Side-chain swaps in a nanobody against a DUF3572 protein

Our target was the DUF3572 domain-containing protein: MPFSADRAEVLGLKALTWLAGNEELLPIFLGSSGASLSDLRDRVNDPEFLGAVLDFLLMDDSWVMAFCDHEGVPYPSLVEARATLPGGEQVHWT

The starting nanobody, numbered sequentially along its chain, was: QVQLVEYGGGSVQAGGYLRLSCVASGSDGEVLLFGWYRQAPGKERELVASITKGGATDYADSVKGRFTISRDNAKNTVYLQMNSLKPEDTAVYYCAAPVLSDRIRLYWGQGTQVTVSS

Predicted complex (target, then binder):
């Protein structure tokens, strides 16, 4: 049941693909992250970039749901994938 | 332009096996990953398995341990070995692949029918 690094890489790449084809969200991602269109091409294998894509989708529950419905994966999968990719460790606040 | 063509569908008795293949043809870019999806009548399409160029895999829980995805990068071909088939595996199986060229584009095959009889 633990979310593997392989699974996180797969999901991150799928999220990038979905975002790259999303005419509404892609410009918002580029504007907020400072990334360029060439970064989508050049950084597909960069786990930190894949993490940034997941961070973007996680900003809005409706975006998470749209992507996960498209891929047929459970909604918690993005949070789990983000936590697995570089920079995903979060301080637990109680 | 990339085309995806699925092979290997058919009818089999429960407990049987099938092997699907999907060949990506065209010269436009790098296939980033292959995914197998399936859609049963009256149901939504669901992920079955995915594999990246580097061999990282993901499986739906319903097929884990029974199905194995693999790929041959030199032939741009992905395979799905389906063992211990159940009637609930009956569906049209689709191959999909994001391909990187000047942009990332998602391509889908036309699908191949898999029917598992009890």
């Amino acid at each position: 049941m633990p979310f593997s690094a392989d699974r996180a890489e797969v999901l991150g790449l799928k999220a990038l693909t979905w975002l790259a084809g999303n005419e509404e969200l892609l410009p918002i991602f580029l504007g907020s992250s400072g990334a360029s269109l060439s970064d989508l091409r050049d950084r597909v294998n960069d786990p930190e970039f894949l993490g940034a894509v997941l961070d973007f989708l996680l900003m809005d529950d409706s975006w998470v749901m749209a992507f996960c419905d498209h891929e047929g994966v459970p909604y918690p999968s993005l949070v789990e994938a983000r936590a697995t990719l570089p920079g995903g460790e979060q301080v637990h606040w109680t | 332009q990339v085309q995806l063509v699925e092979y290997g569908g058919g009818s089999v008795q429960a407990g049987g096996y099938l092997r699907l293949s999907c060949v990506a043809s065209g010269s436009d870019g790098e296939v980033l990953l292959f995914g197998w999806y399936r859609q049963a009548p009256g149901k939504e399409r669901e992920l079955v398995a995915s594999i990246t160029k580097g061999g990282a895999t993901d499986y739906a829980d319903s097929v884990k341990g029974r199905f194995t995805i693999s790929r041959d990068n030199a032939k741009n071909t992905v395979y799905l070995q389906m063992n211990s088939l159940k009637p609930e595996d009956t569906a049209v199986y689709y191959c999909a692949a994001p391909v990187l060229s000047d942009r990332i584009r998602l391509y889908w095959g036309q699908g191949t029918q898999v029917t598992v009889s009890s």

Every structure and binding outcome here came from computer prediction, and none was measured in the lab.

Round 1. We began in the binder's CDR3 with Pro98→Gly/Ser101→Asp. Pro98 rested against the target's Thr17, and Ser101 grazed its Arg41. Predicted affinity improved, and this became the template, our running best. Gly98 now only brushed Thr17 and Asp101 had no steady partner, so the contacts did not explain the gain.

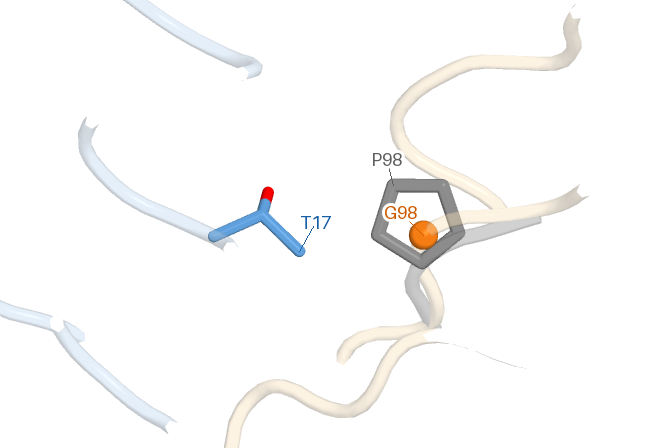
Pro98→Gly near Thr17, with the old side chain gray, the new one orange and target residues blue. In every panel, a dashed line is a polar contact in that particular model; the text goes by what most predictions agree on, which may be fewer bonds.

Round 2. Next came Ser50→Arg/Thr57→Ser in CDR2. Ser50 hydrogen-bonded to the target's Lys14, while Thr57 skimmed its Asp6, Arg7 and Val10. Scoring suggested much poorer binding, with no reliable pose, so the template stayed. A long, positive arginine facing a lysine may have brought both crowding and repulsion.

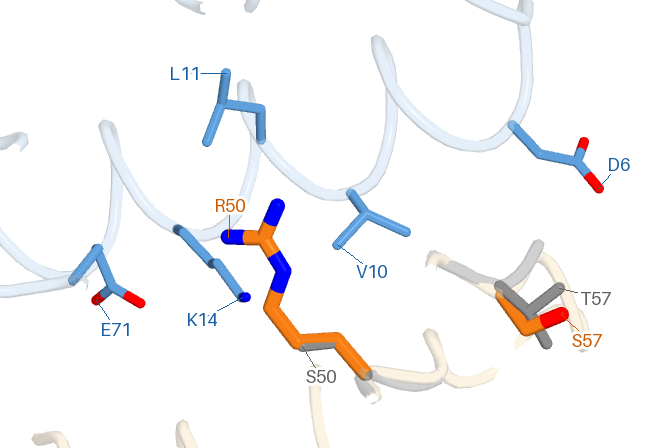
Ser50→Arg/Thr57→Ser laid onto the earlier pose, near target Asp6, Val10, Lys14 and Glu71.

Round 3. Thr52→Ile/Ile104→Tyr changed two packing residues. Thr52, in CDR2, lay against the target's Val10 and Leu13, and Ile104, in CDR3, against its Leu16, Thr17 and Ala20. The variant was predicted to bind more loosely and was dropped. Its placement was uncertain, but tyrosine's ring may have fitted poorly on that small, mostly nonpolar patch.

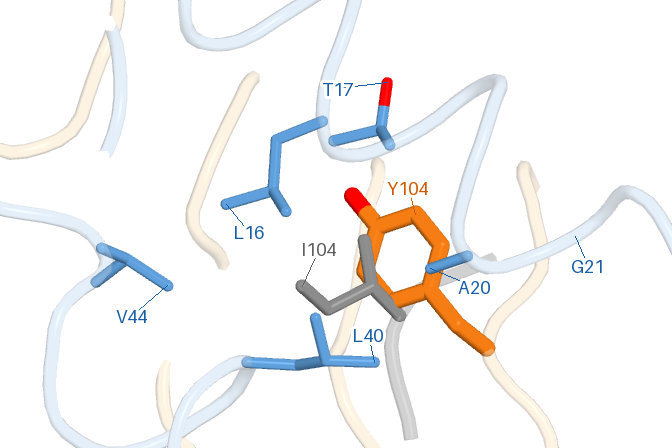
Ile104→Tyr among target Leu16, Thr17, Ala20, Leu40 and Val44.

Round 4. In CDR1 we logged Asp28→Thr/Leu32→Glu. Asp28 had no lasting contact, whereas Leu32 leaned on the target's Val44. Predicted affinity fell sharply, and we kept the template. No convincing complex emerged, plausibly because a charged glutamate made a poor partner for a greasy valine.

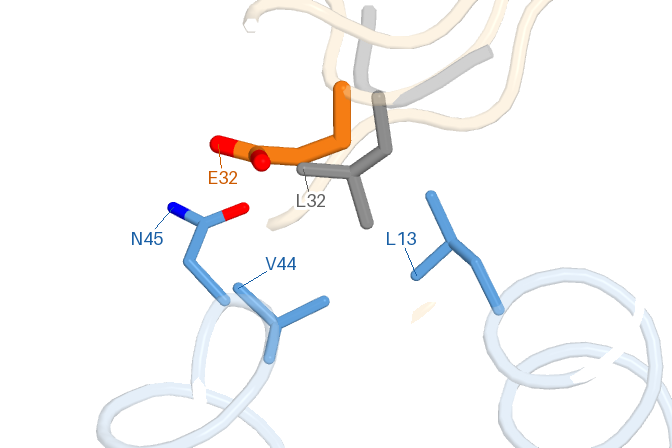
Leu32→Glu beside target Leu13, Val44 and Asn45.

Round 5. Ile104→His/Leu106→Thr altered CDR3, where Ile104 covered the target's Leu16, Thr17 and Ala20, and Leu106 grazed its Thr17 and His70. Scoring pointed to poorer binding, and the pair was set aside. His104 held no steady contact, and Thr106 only brushed Thr17. The binder's Leu100 picked up the target's Leu40, but that apparently could not make up for the lost isoleucine packing.

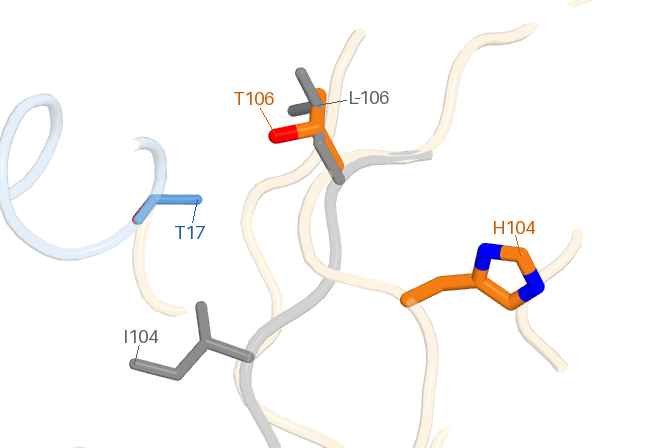
Ile104→His/Leu106→Thr near target Thr17, with the old binder laid onto the new pose.

Round 6. We then tried Thr57→Ala/Leu100→Gln. Thr57 sat lightly by the target's Asp6, Arg7 and Val10, and Leu100, in CDR3, packed against its Arg41. With these swaps, modelled binding was far looser, so neither was kept. The pose was unresolved, though a polar amide may have been a poor substitute for leucine against arginine's hydrocarbon stem.

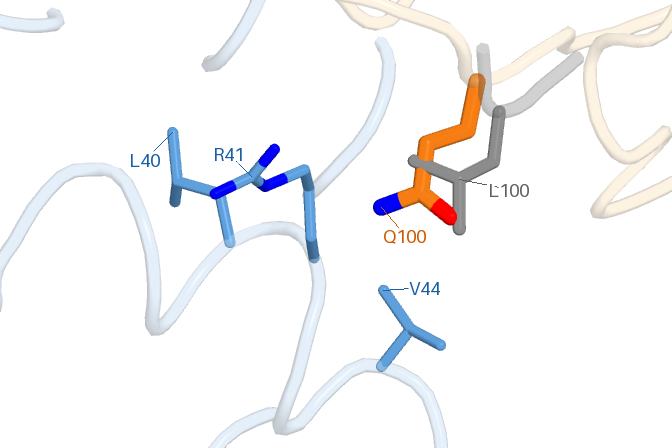
Leu100→Gln beside target Leu40, Arg41 and Val44.

Round 7. Leu32→Lys/Leu33→Trp replaced neighbouring CDR1 leucines, the first touching the target's Val44 and the second its Leu13 and Lys14. Predicted affinity worsened greatly, with no trustworthy pose, and the template stood. Either a charge beside the valine or tryptophan's bulk against the target helix could have been responsible.

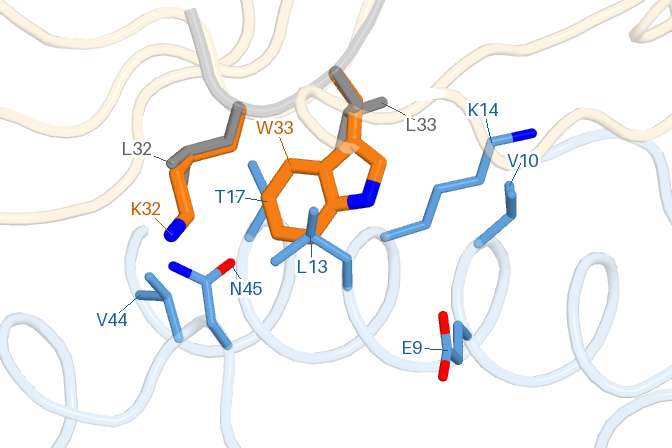
Leu32→Lys/Leu33→Trp laid onto the earlier pose, near target Leu13, Lys14, Thr17 and Val44.

Round 8. With Thr52→Arg/Ile104→Thr, we returned to the residues covering the target's Val10 and Leu13, and its Leu16, Thr17 and Ala20, respectively. Scoring suggested far weaker binding, and we discarded the variant. It could not be placed with confidence. Both swaps added polarity to largely nonpolar contacts, which probably counted against them.

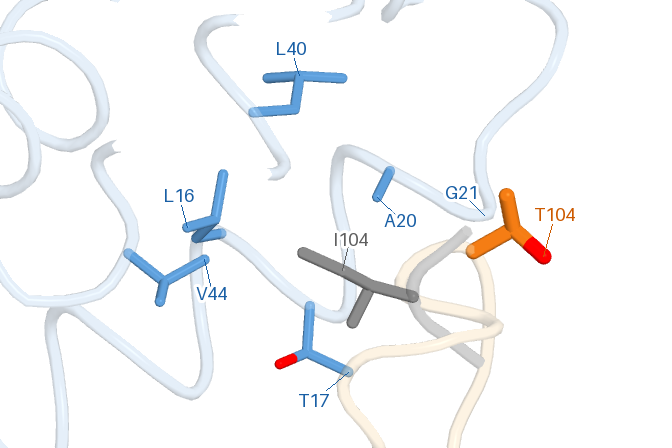
Ile104→Thr laid onto the earlier pose, near target Leu16, Thr17 and Ala20.

Round 9. Thr57→Glu/Leu100→Phe changed one residue skimming the target's Asp6, Arg7 and Val10 and another resting on its Arg41. The binder was expected to hold more loosely, so the template remained. Glu57 kept the same faint contacts, and Phe100 reached the target's Leu40 as well as Arg41. However, the binder's Asp58 lost its salt bridge to Arg7, which may have outweighed the extra packing.

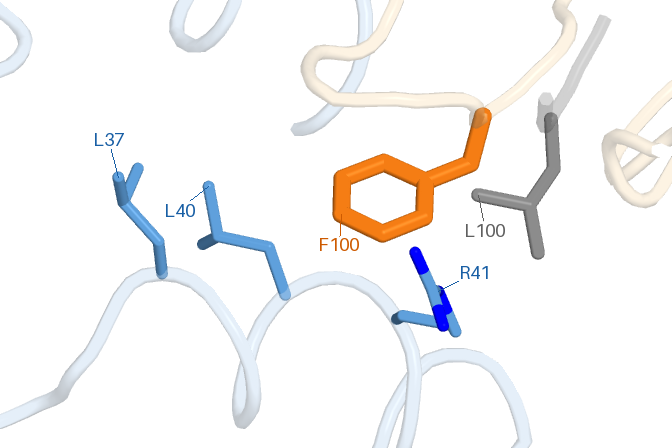
Leu100→Phe near target Leu37, Leu40 and Arg41.

Round 10. We logged Ala56→Arg/Leu106→Glu. Ala56, in CDR2, packed against the target's Asp6, and Leu106 just reached its Thr17 and His70. Predicted affinity rose, making this the new template. Arg56 lay along Asp6 and Glu9 and formed a salt bridge with Glu9. Glu106 packed against His70 and hydrogen-bonded to it, despite the like charge of the target's Glu71 nearby. In the framework, Tyr37 gained packing on Glu71, while Leu47 met the target's Val73 and made a backbone hydrogen bond with its Gly72. Both swaps seemed to supply complementary polar partners, but we could not divide the credit.

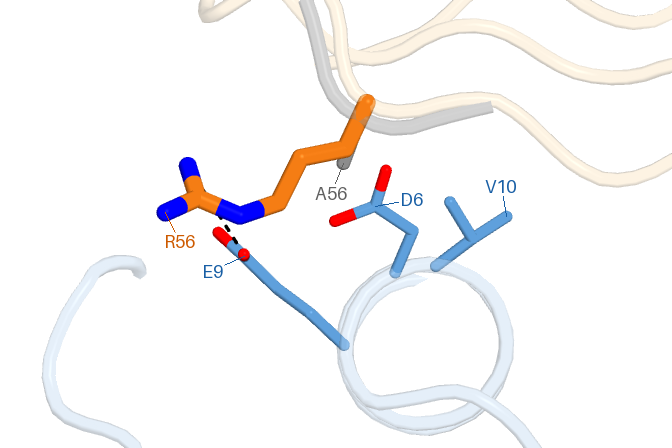
Ala56→Arg near target Asp6, Glu9 and Val10.

Round 11. Gly98→Gln/Asp101→Arg revisited two CDR3 residues that only grazed the target, at Thr17 and Arg41 respectively. Scoring indicated much poorer binding and gave no dependable pose, so we moved on without them. Glutamine may have needed more room than position 98 offered, and Arg101 may have been repelled by Arg41.

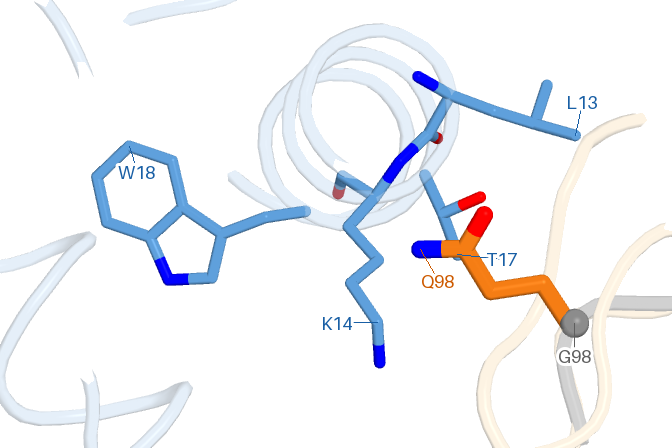
Gly98→Gln laid onto the earlier pose, near target Leu13, Lys14, Thr17 and Trp18.

Round 12. Next was Leu32→Arg/Ile104→Gln. Leu32 now touched the target's Leu13 and Val44, and Ile104 still covered its Leu16, Thr17 and Ala20. The resulting binder was predicted to hold far more loosely and was dropped. Its pose was uncertain, but the loss fitted the idea that both sites preferred hydrocarbon side chains.

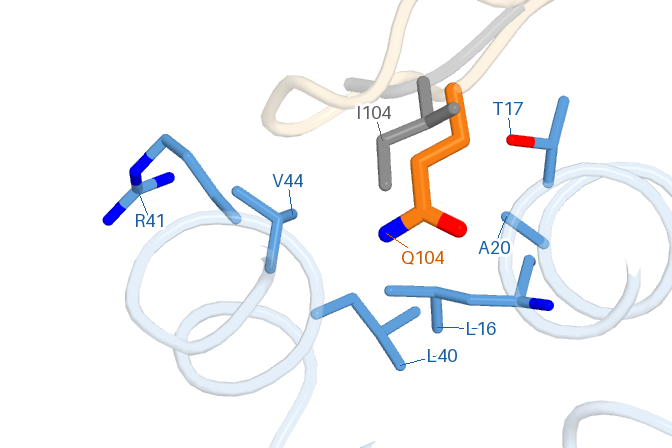
Ile104→Gln laid onto the earlier pose, near target Leu16, Thr17, Ala20 and Val44.

Round 13. In CDR3 we logged Leu100→Pro/Arg105→Leu. Leu100 lay against the target's Arg41, and Arg105 had no steady partner. Predicted affinity dropped steeply, without a credible pose, and the template stayed. Proline may have shortened the reach to Arg41 or bent the loop.

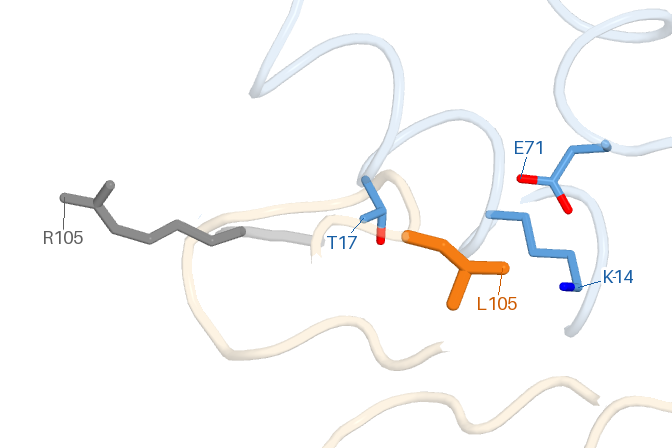
Arg105→Leu laid onto the earlier pose, near target Lys14, Thr17 and Glu71.

Round 14. Arg56→His/Ile104→Leu changed the arginine that met the target's Asp6 and bridged to its Glu9, along with the isoleucine on its Leu16, Thr17 and Ala20. Scoring suggested weaker binding, and neither swap was kept. His56 hydrogen-bonded to Asp6 but missed Glu9, Leu104 missed Ala20, and the binder's Glu106 stopped packing on His70. Charge and reach at 56, and exact shape at 104, may both have mattered.

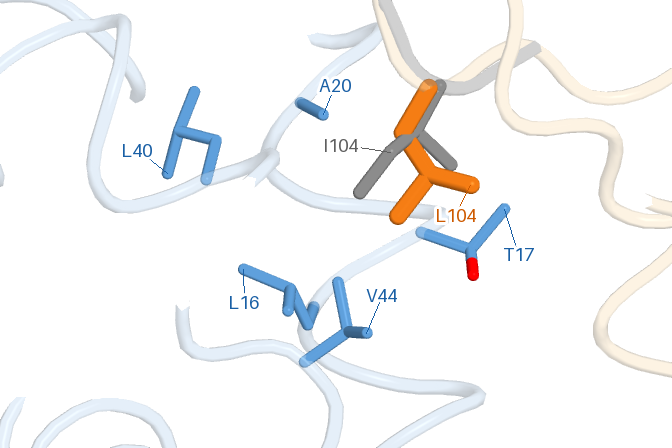
Ile104→Leu among target Leu16, Thr17, Ala20, Leu40 and Val44.

Round 15. Thr57→Glu/Ile104→Ser paired a swap at the light contact with the target's Asp6, Arg7 and Val10 with one at the packing on its Leu16, Thr17 and Ala20. Modelled binding became much looser, and we kept the template. No pose was convincing. Serine probably left the nonpolar patch uncovered, although Glu57 had also featured in an earlier loss.

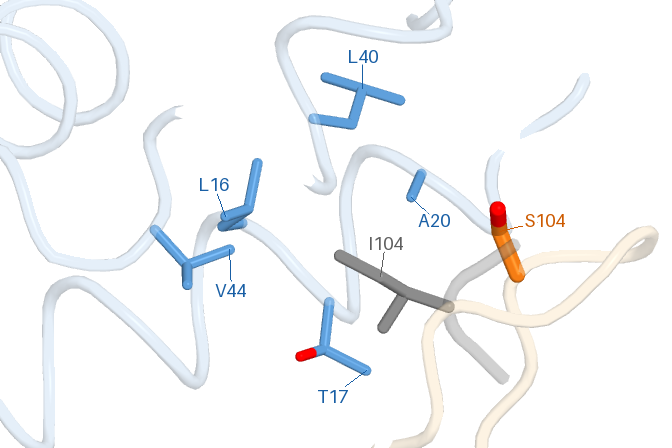
Ile104→Ser near target Leu16, Thr17 and Ala20.

Round 16. We logged Thr57→Ala/Gly98→Asp. Thr57 skimmed the target's Asp6, Arg7 and Val10, and Gly98 its Thr17. Predicted affinity was far lower, the complex was unresolved, and the pair was discarded. Such faint contacts explained little, though position 98 may have favored glycine's small size or flexibility.

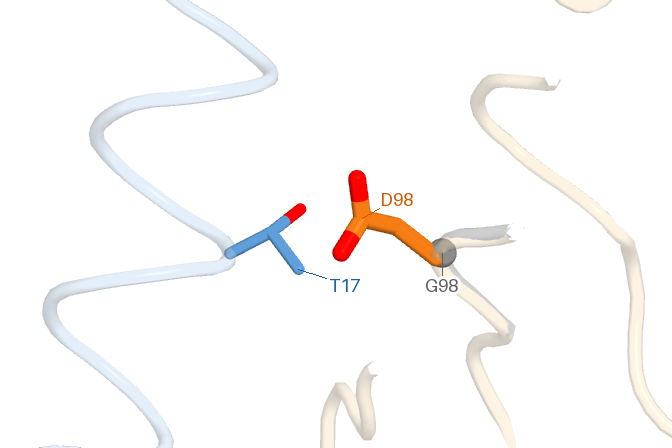
Gly98→Asp laid onto the earlier pose, near target Thr17.

Round 17. Phe34→Met/Asp101→Thr changed a CDR1 residue with no steady target contact and a CDR3 residue that grazed the target's Arg41. Scoring suggested better binding, and this became the template. Neither new side chain added a contact. Instead, the binder's Leu100 gained the target's Val44, and its Arg103 settled on Ala20, hydrogen-bonding to that residue's backbone. Meanwhile Leu32 let go of the target's Leu13, Thr52 of Val10, and Ile104 of Leu16. The benefit was probably indirect, through a reseating of the loops.

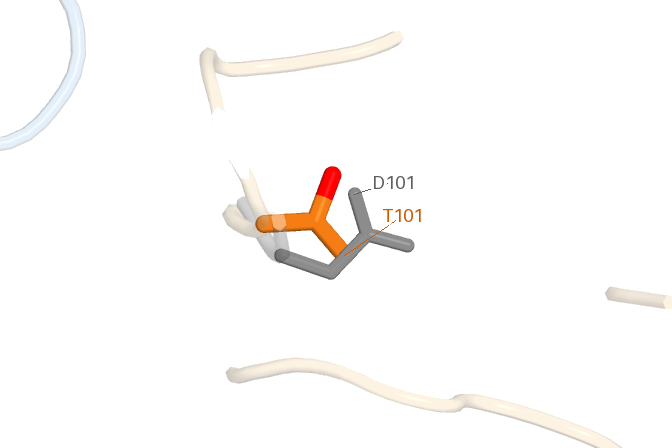
Asp101→Thr, with no target residue close enough to be drawn.

Round 18. Leu100→Phe/Arg105→Lys altered CDR3, where Leu100 packed on the target's Arg41 and Val44, and Arg105 brushed its Thr17. The variant was predicted to bind far more loosely and was not kept. Phe100 retained only Arg41, and Lys105 had no steady contact. Thr52 regained the target's Val10 and Ile104 its Leu16, but the binder's Arg103 lost its hold on Ala20 and Leu40. The swaps seemed to undo the loop's new seating.

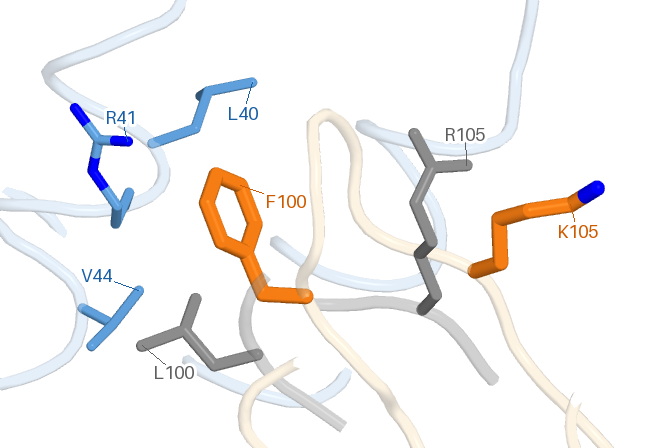
Leu100→Phe/Arg105→Lys near target Leu40, Arg41 and Val44.

The best design was therefore the round 17 template, carrying Phe34→Met/Ala56→Arg/Pro98→Gly/Asp101→Thr/Leu106→Glu, with Ser having been the original residue at 101. It had a confidently modelled interface and was predicted to bind far better than the start.

Its sequence was: QVQLVEYGGGSVQAGGYLRLSCVASGSDGEVLLMGWYRQAPGKERELVASITKGGRTDYADSVKGRFTISRDNAKNTVYLQMNSLKPEDTAVYYCAAGVLTDRIREYWGQGTQVTVSS

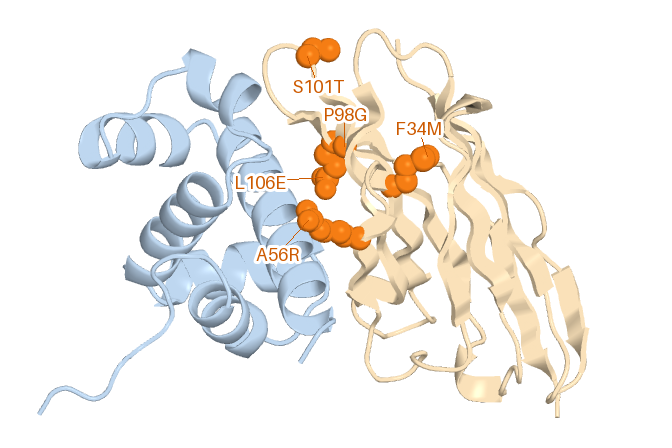
The final complex, with the target pale blue, the binder pale orange and side chains that differ from the start as orange spheres.

So what did this target want? Since swaps always came in pairs, single-position lessons remained inferences. The predictions favored aliphatic side chains at the main packing sites: the binder's Leu32 on Val44, Leu33 on Leu13 and Lys14, Leu100 on Arg41 and Val44, and Ile104, which ended up on Leu13, Thr17 and Val44. Every variant that replaced one of these fared worse, even the one with leucine at 104.

Around them, the predictions favored matched polar partners. The binder's Arg56 formed salt bridges with Asp6 and Glu9, and its Asp58 with Arg7. Its small Ser50 hydrogen-bonded to Lys14, Glu106 to His70, and Arg103 to the backbone of Ala20. Framework residues Tyr37, Arg45 and Leu47 held the target's stretch from His70 to Val73.

The predictions also favored keeping glycine at binder position 98 and threonine at 52 and 57. They argued against charged, polar or aromatic replacements at the aliphatic sites, proline at 100, and arginine facing the target's Lys14 or Arg41.